# Mutating a nanobody against a DUF1902 domain-containing protein

The starting design was a 120-residue nanobody that sat with all three CDR loops on a largely helical face of a DUF1902 domain-containing protein from Eubacteriales.

Target sequence, possibly a single domain: MKYVVFSCETADPEQEIGCTYGIYAENLRISDITSIREEAEELAALLNRMEVSPIHFRDVVEDFVEEKSSL

Starting nanobody: QVQLQESGGGLVQAGGSLRLSCAASGSSSGIALWGWYRQAPGKEREQVAGILNRRYTKYADSVKGRFTISRDNDTVYLQMNSLKPEDTAVYYCAALLFGDVLRSGDYAYWGQGTQVTVSS

The two are predicted to dock like this:
């Protein structure tokens, strides 16, 4: 297991519903990828399935975000 | 929703080359992962290559350096060089849509397959 989803977690219950989600691996982290948990979980699953190298992590995430926004 | 059509299979001598194509129809920009699989008689289907989104690729060790997956819009290719008799199999194109990744343990769409036969 390499890539893990994390969320903007707060003790304040007044946070807006669209809390953002990021992905981390080892000493690398990308925050605020999406406001939809399932999308972050799917991206993490794809990163793990394809065994994406940490040096390509940012590029893969950027490509995926760009693709989703053009839909 | 998505239909996949392979082409380019055939008979080739060992050491030769073939290029497989997989055209998606009905698809838009919603395919997250494309894959090429193969199945030889009496063997389990195995992944040969995959391409994540536009350009991140992964290969089975048995084909590294000989096969290349690439994508151009809604068509994915598998260039197969230095072919060996053990590459003989039915080759399948597969696709997984974003939105289906967590629901399916495997690819959601499959082509019918194209036969590749490598003679010695």
């Amino acid at each position: 297991m390499k890539y893990v989803v994390f969320s903007c977690e707060t003790a304040d219950p007044e946070q807006e519903i669209g809390c953002t989600y990021g992905i981390y691996a080892e000493n690398l982290r990308i925050s605020d990828i999406t406001s939809i948990r399932e999308e972050a979980e799917e991206l993490a699953a794809l990163l793990n399935r394809m065994e994406v190298s940490p040096i390509h992590f940012r590029d893969v995430v950027e490509d995926f975000v760009e693709e989703k926004s053009s839909l | 929703q998505v239909q996949l059509q392979e082409s380019g299979g055939g008979l080739v001598q060992a050491g030769g080359s073939l290029r497989l194509s997989c055209a998606a129809s009905g698809s838009s920009s919603g395919i997250a992962l494309w894959g090429w699989y193969r199945q030889a008689p009496g063997k389990e289907r195995e992944q040969v290559a995959g391409i994540l989104n536009r350009r991140y690729t992964k290969y089975a060790d048995s084909v590294k350096g000989r096969f290349t997956i690439s994508r151009d819009n809604d068509t994915v290719y598998l260039q197969m060089n230095s072919l060996k008799p053990e590459d003989t199999a039915v080759y399948y194109c597969a696709a997984l849509l974003f939105g289906d990744v967590l629901r399916s343990g495997d690819y959601a769409y499959w082509g019918q397959g194209t036969q590749v036969t490598v003679s010695s």

Every structure and every verdict on binding came from computational prediction, and none was measured. Residues are numbered sequentially along each chain, not by an antibody scheme.

Binder L33, L52 and Y56 covered a hydrophobic patch formed by target L46, M50, V52 and V60. In CDR2, R54, R55 and K58 paired with acidic target residues, while CDR3 laid F98 against target F64 and hydrogen-bonded through its backbone to target E42. Each design below was made from the parent, meaning the best design up to that point.

## 1. R55A and G99V

Binder R55 had formed a salt bridge with target D63, and the G99 backbone had hydrogen-bonded to target E42. The design was predicted to bind more weakly. A55 and V99 only grazed those partners, so losing either polar interaction could have been responsible.

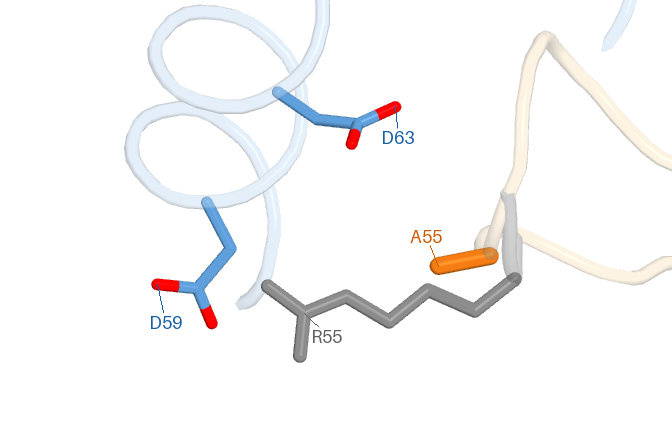
R55A near target D59 and D63, with the old side chain gray, the new one orange and target residues blue. Each close-up shows one of several predicted models, with close polar atoms joined by dashes; only those that persist from model to model count as bonds in the text.

## 2. L33Q, G50W and F98G

Binder L33 had rested on target L46, R49 and M50, G50 had grazed M50, and F98 had lain against F64 and K68. The outcome was a large predicted loss. No reliable pose emerged; stripping away hydrophobic contacts and crowding the site with tryptophan were both plausible causes.

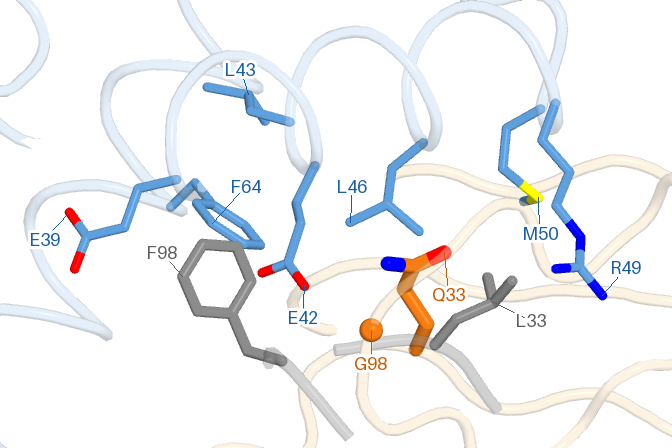
L33Q and F98G overlaid on the parent's pose, near target L46, R49, M50 and F64.

## 3. L52G, R55K and G99A

In the parent, L52 covered target L46, M50 and V60, R55 paired with target D63, and the G99 backbone bonded to target E42. This design came out far behind in the prediction and could not be placed with confidence. Glycine at position 52 may have left a cavity over the hydrophobic patch, although the other mutations could have contributed.

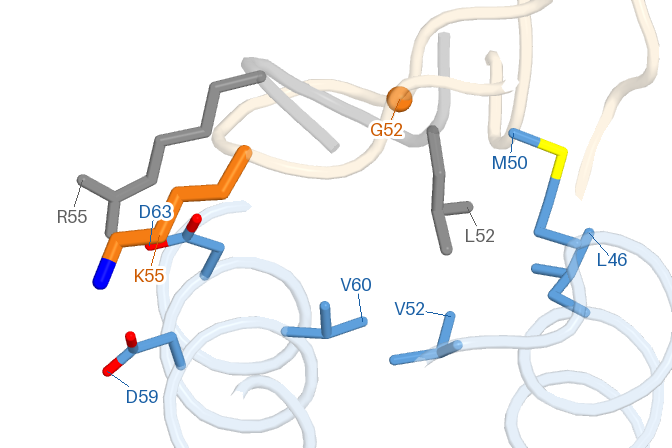
L52G and R55K overlaid on the parent's pose, near target L46, M50, V60 and D63.

## 4. S29N, L33M and L102V

Binder S29 had brushed target E67 and L71, L33 had contacted L46, R49 and M50, and L102 had leaned on E41 and E42. Together the mutations were predicted to destabilize the complex. M33 and V102 kept the same partners, while N29 made no lasting contact and binder R54 stopped packing against target E66. These modest shifts did not clearly explain the result.

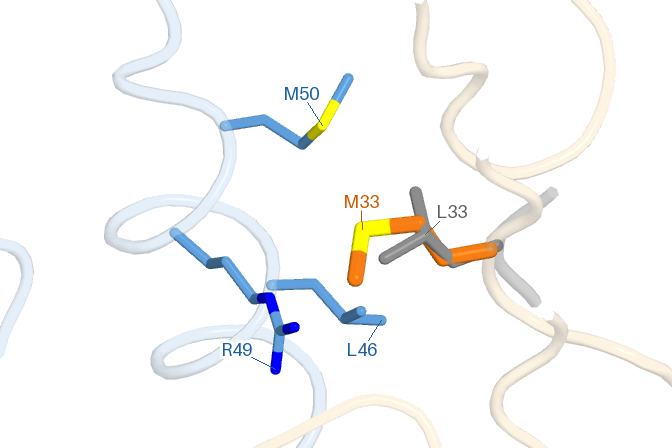
L33M beside target L46, R49 and M50.

## 5. I51R and F98S

Binder I51 had made only glancing contact with target M50, whereas F98 had packed against F64 and K68. A predicted loss followed. S98 hydrogen-bonded to target E42 and K68, but several hydrogen bonds elsewhere disappeared, including that from binder G99 to E42. The new polar contacts may not have made up for the aromatic ring, though I51R could also have mattered.

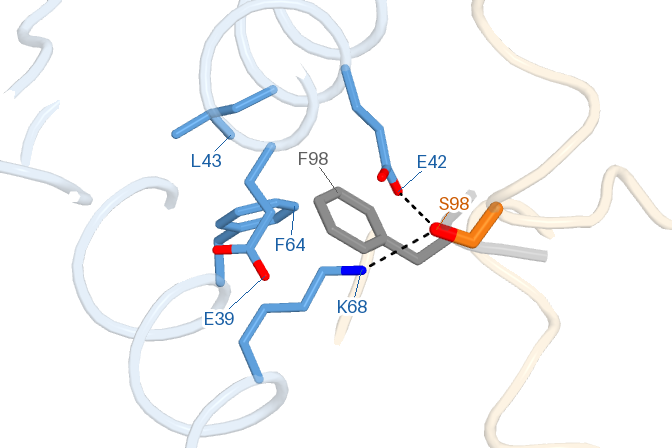
F98S among target E42, F64 and K68.

## 6. R54Y and Y107Q

Binder R54 had formed salt bridges with target E66 and E67, and Y107 had rested against R49. The design was predicted to bind much more weakly, and its pose was uncertain. Tyrosine cannot offset the glutamates' charge and glutamine offers no ring to lie against the target's arginine, so either mutation could have been costly.

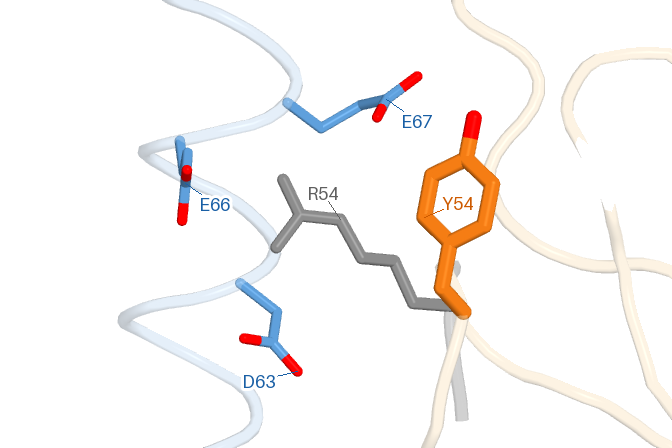
R54Y near target D63, E66 and E67.

## 7. R54H and L96F

These mutations replaced binder R54, the partner of target E66 and E67, and binder L96, which had skimmed target R49. The predicted loss was large, with no dependable pose. Histidine is shorter than arginine and mostly neutral, so the result was consistent with a need for positive charge at position 54, although L96F was not tested separately.

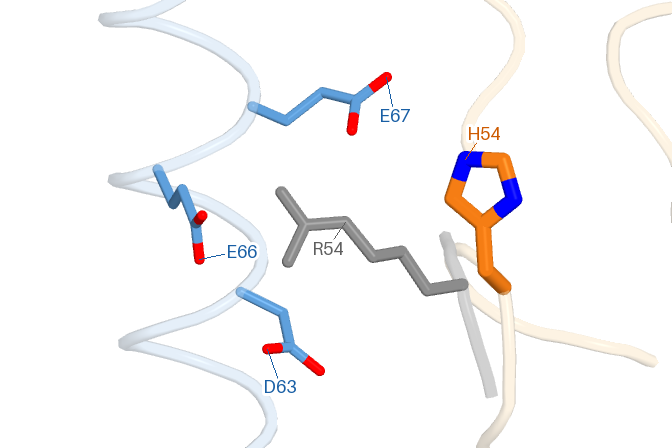
R54H near target D63, E66 and E67.

## 8. N53L and R55G

Both binder residues had engaged target D63, N53 by a hydrogen bond to its backbone and R55 by a salt bridge. The design came out ahead in the prediction and became the parent. L53 packed against target D63, F64 and E67, while G55 scarcely reached D63 and binder R54 lost its salt bridge to E66. Nonpolar packing by leucine along the helix probably outweighed the polar contacts given up.

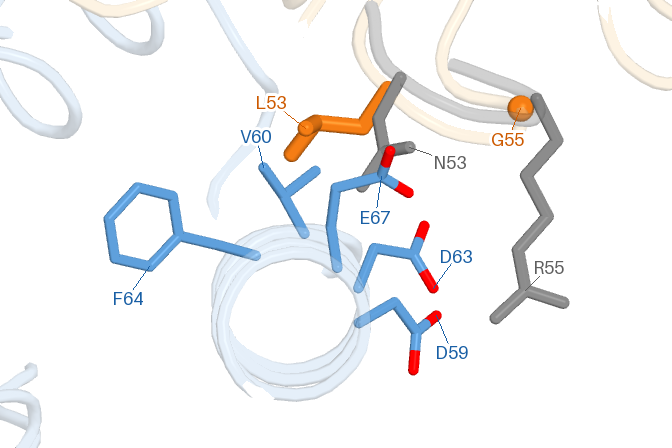
N53L and R55G beside target D59, D63, F64 and E67.

## 9. R54P and T57S

In the new parent, R54 lay against target D63 and E66 and paired with E67, while T57 grazed target M50. The mutations were predicted to destabilize the complex. P54 retained only the contact with D63, and S57 had no steady partner. The missing charge was again a likely cause, perhaps compounded by proline's constraint on the loop.

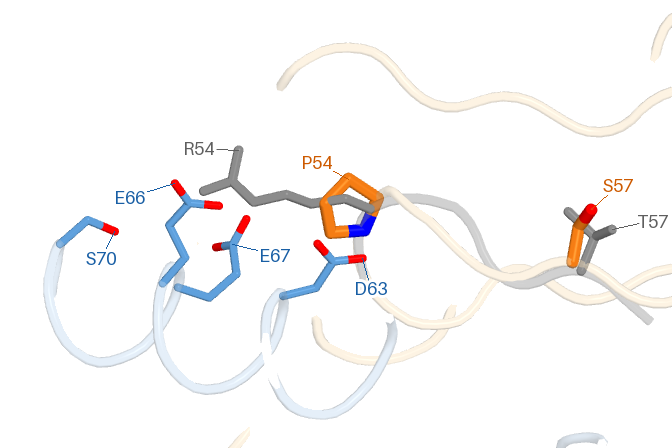
R54P and T57S with target D63, E66 and E67.

## 10. G55R, D100E and Y107F

Binder G55, D100 and Y107 had only lightly touched target D63, E42 and R49, respectively. This design was predicted to bind more tightly, and all three mutations were carried forward. The restored R55 formed salt bridges with target D59, E62 and D63, and binder R54 regained its bridge to E66. The backbones of binder E100 and V101 bonded to target E42, while F107 stayed marginal. Better charge pairing and a better-seated CDR3 may both have helped.

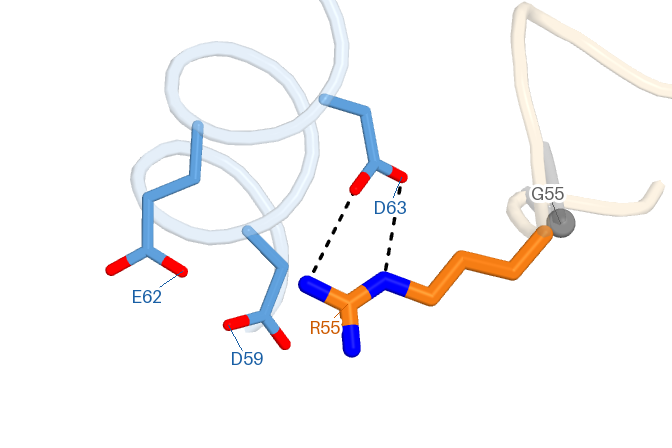
G55R facing target D59, E62 and D63.

## 11. A32P and A108N

Binder A32 had just reached target L46, and A108 had made no lasting contact. The result was a predicted gain, making this design the parent. P32 packed against L46, and although N108 had no steady partner, nearby binder D106 gained a salt bridge to target R49. Proline may have added nonpolar contact and stiffened CDR1, but an indirect effect of N108 on CDR3 was also possible.

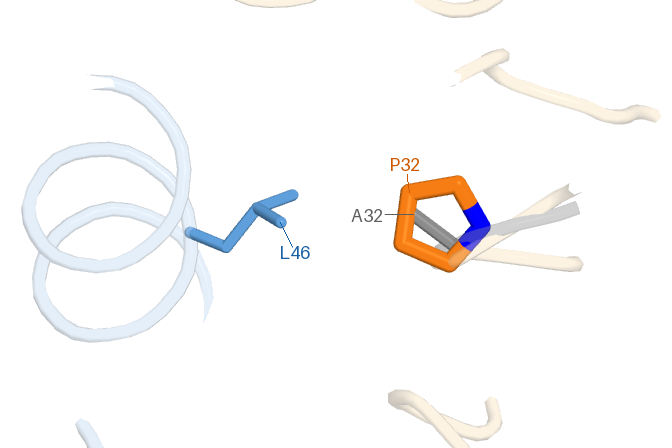
A32P next to target L46.

## 12. F98S and F107L

Binder F98 had lain across target F64, E67 and K68, and F107 had brushed R49. The design fell behind its parent in the prediction. S98 hydrogen-bonded to K68, L107 had no steady contact, and binder E100 and V101 lost their backbone bonds to target E42. As in design 5, this suggested that the F98 ring both packed against the target and helped position the adjoining backbone.

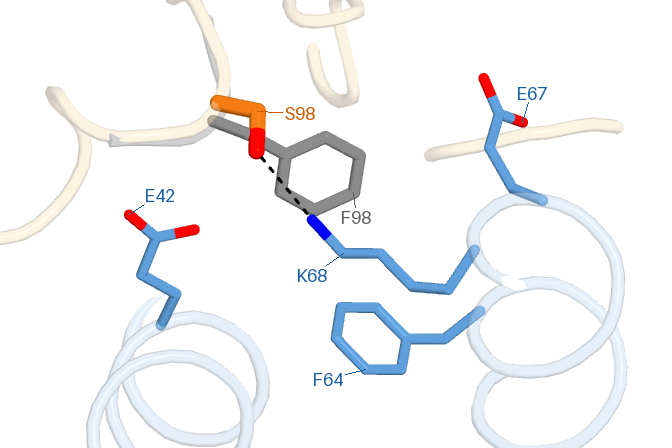
F98S with target E42, F64, E67 and K68.

## 13. L53A and R55K

Binder L53 had contacted target D63, F64 and E67, and R55 had formed salt bridges with D59 and D63. The pair was predicted to destabilize the complex severely. Both new residues reached only D63, and K55 formed no salt bridge despite its charge. Alanine was probably too small to reach F64, and lysine may have been a poor substitute for arginine's broad guanidinium group.

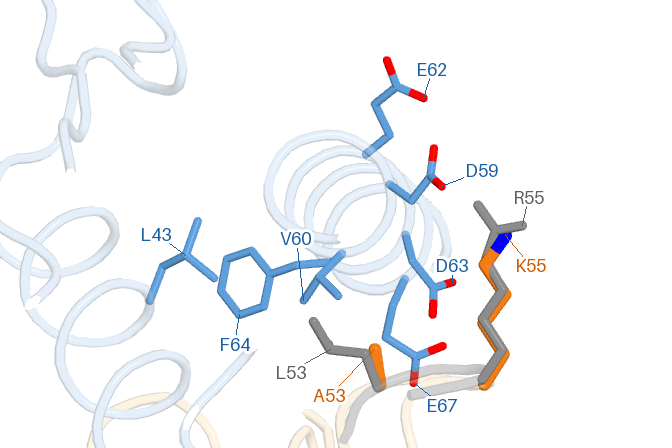
L53A and R55K near target D59, D63, F64 and E67.

## 14. I31T, L52V and Y56R

Binder I31 had skimmed target E67, and L52 had covered L46, M50 and V60. Binder Y56 had nestled among target M50, V52, H56 and V60, hydrogen-bonding to the S53 backbone. Much weaker binding was predicted, and no trustworthy pose was found. Shortening L52 and placing a charge on a largely nonpolar surface may have disrupted the core of the interface.

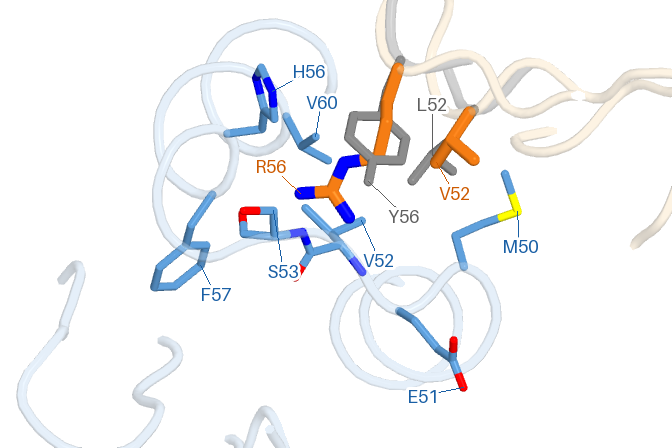
Y56R and L52V overlaid on the parent's pose, near target M50, V52, H56 and V60.

## 15. S29I and L33F

Binder S29 had grazed target L71, while L33 had sat on L46, R49 and M50. The mutations produced a predicted loss. I29 found no steady partner and F33 kept leucine's contacts, but the salt bridge from binder D106 to target R49 disappeared. Taken with design 4, this suggested that leucine's shape mattered as well as its hydrophobicity.

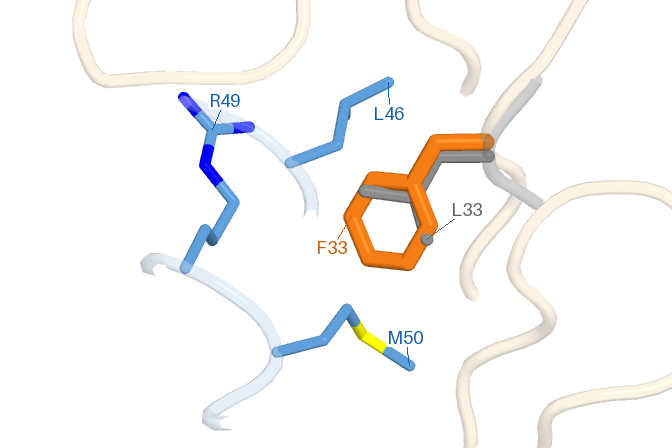
L33F beside target L46, R49 and M50.

## 16. P32I and E100D

Binder P32 had rested on target L46, and the E100 backbone had bonded to target E42. In the prediction, this design came out far behind. Both contacts persisted, but binder F98 shifted from target E67 toward E39 and E42. Binder R54 also stopped packing against target D63, and K58 lost its hydrogen bond to the target's M50 backbone. The loops may have settled differently, though the contacts did not explain so large a loss.

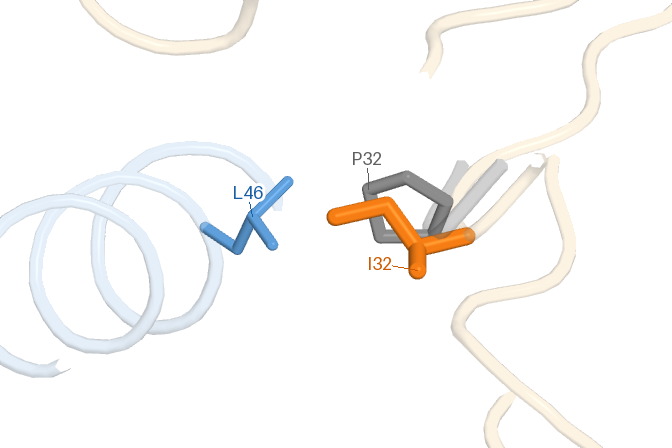
P32I next to target L46.

## The best design and what the target favors

Design 11 was the best overall and was predicted to bind far more tightly than the start. It carried A32P, N53L, D100E, Y107F and A108N, with R55 removed and then restored along the way.

Final nanobody: QVQLQESGGGLVQAGGSLRLSCAASGSSSGIPLWGWYRQAPGKEREQVAGILLRRYTKYADSVKGRFTISRDNDTVYLQMNSLKPEDTAVYYCAALLFGEVLRSGDFNYWGQGTQVTVSS

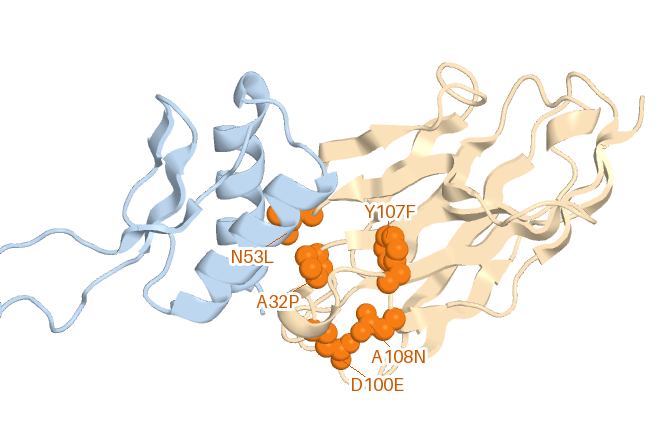
The final complex, with the target pale blue, the binder pale orange and side chains that differ from the start as orange spheres.

Because every design combined mutations, preferences at single positions remain inferences. Over the target's hydrophobic patch around L46, M50 and V60, the predictions favored leucine at binder positions 33 and 52, tyrosine at 56 and proline at 32. Around target F64, they favored substantial nonpolar side chains: leucine at binder position 53 and phenylalanine at 98.

Along the target's acidic stretch from D59 to E67, they favored arginine at binder positions 54 and 55, although a design lacking R55 still gained when it also introduced L53. The best model also kept the backbone of binder residues 99 to 101 bonded to target E42, and paired binder K58 and D106 with target E51 and R49.

The predictions disfavored designs that shrank binder L52, L53 or F98, removed the charge at 54, put lysine at 55 or arginine at 56, or added a side chain at G99. Even hydrophobic replacements for L33 appeared only in designs that fell behind, suggesting that this target rewards a close fit as well as matching chemistry.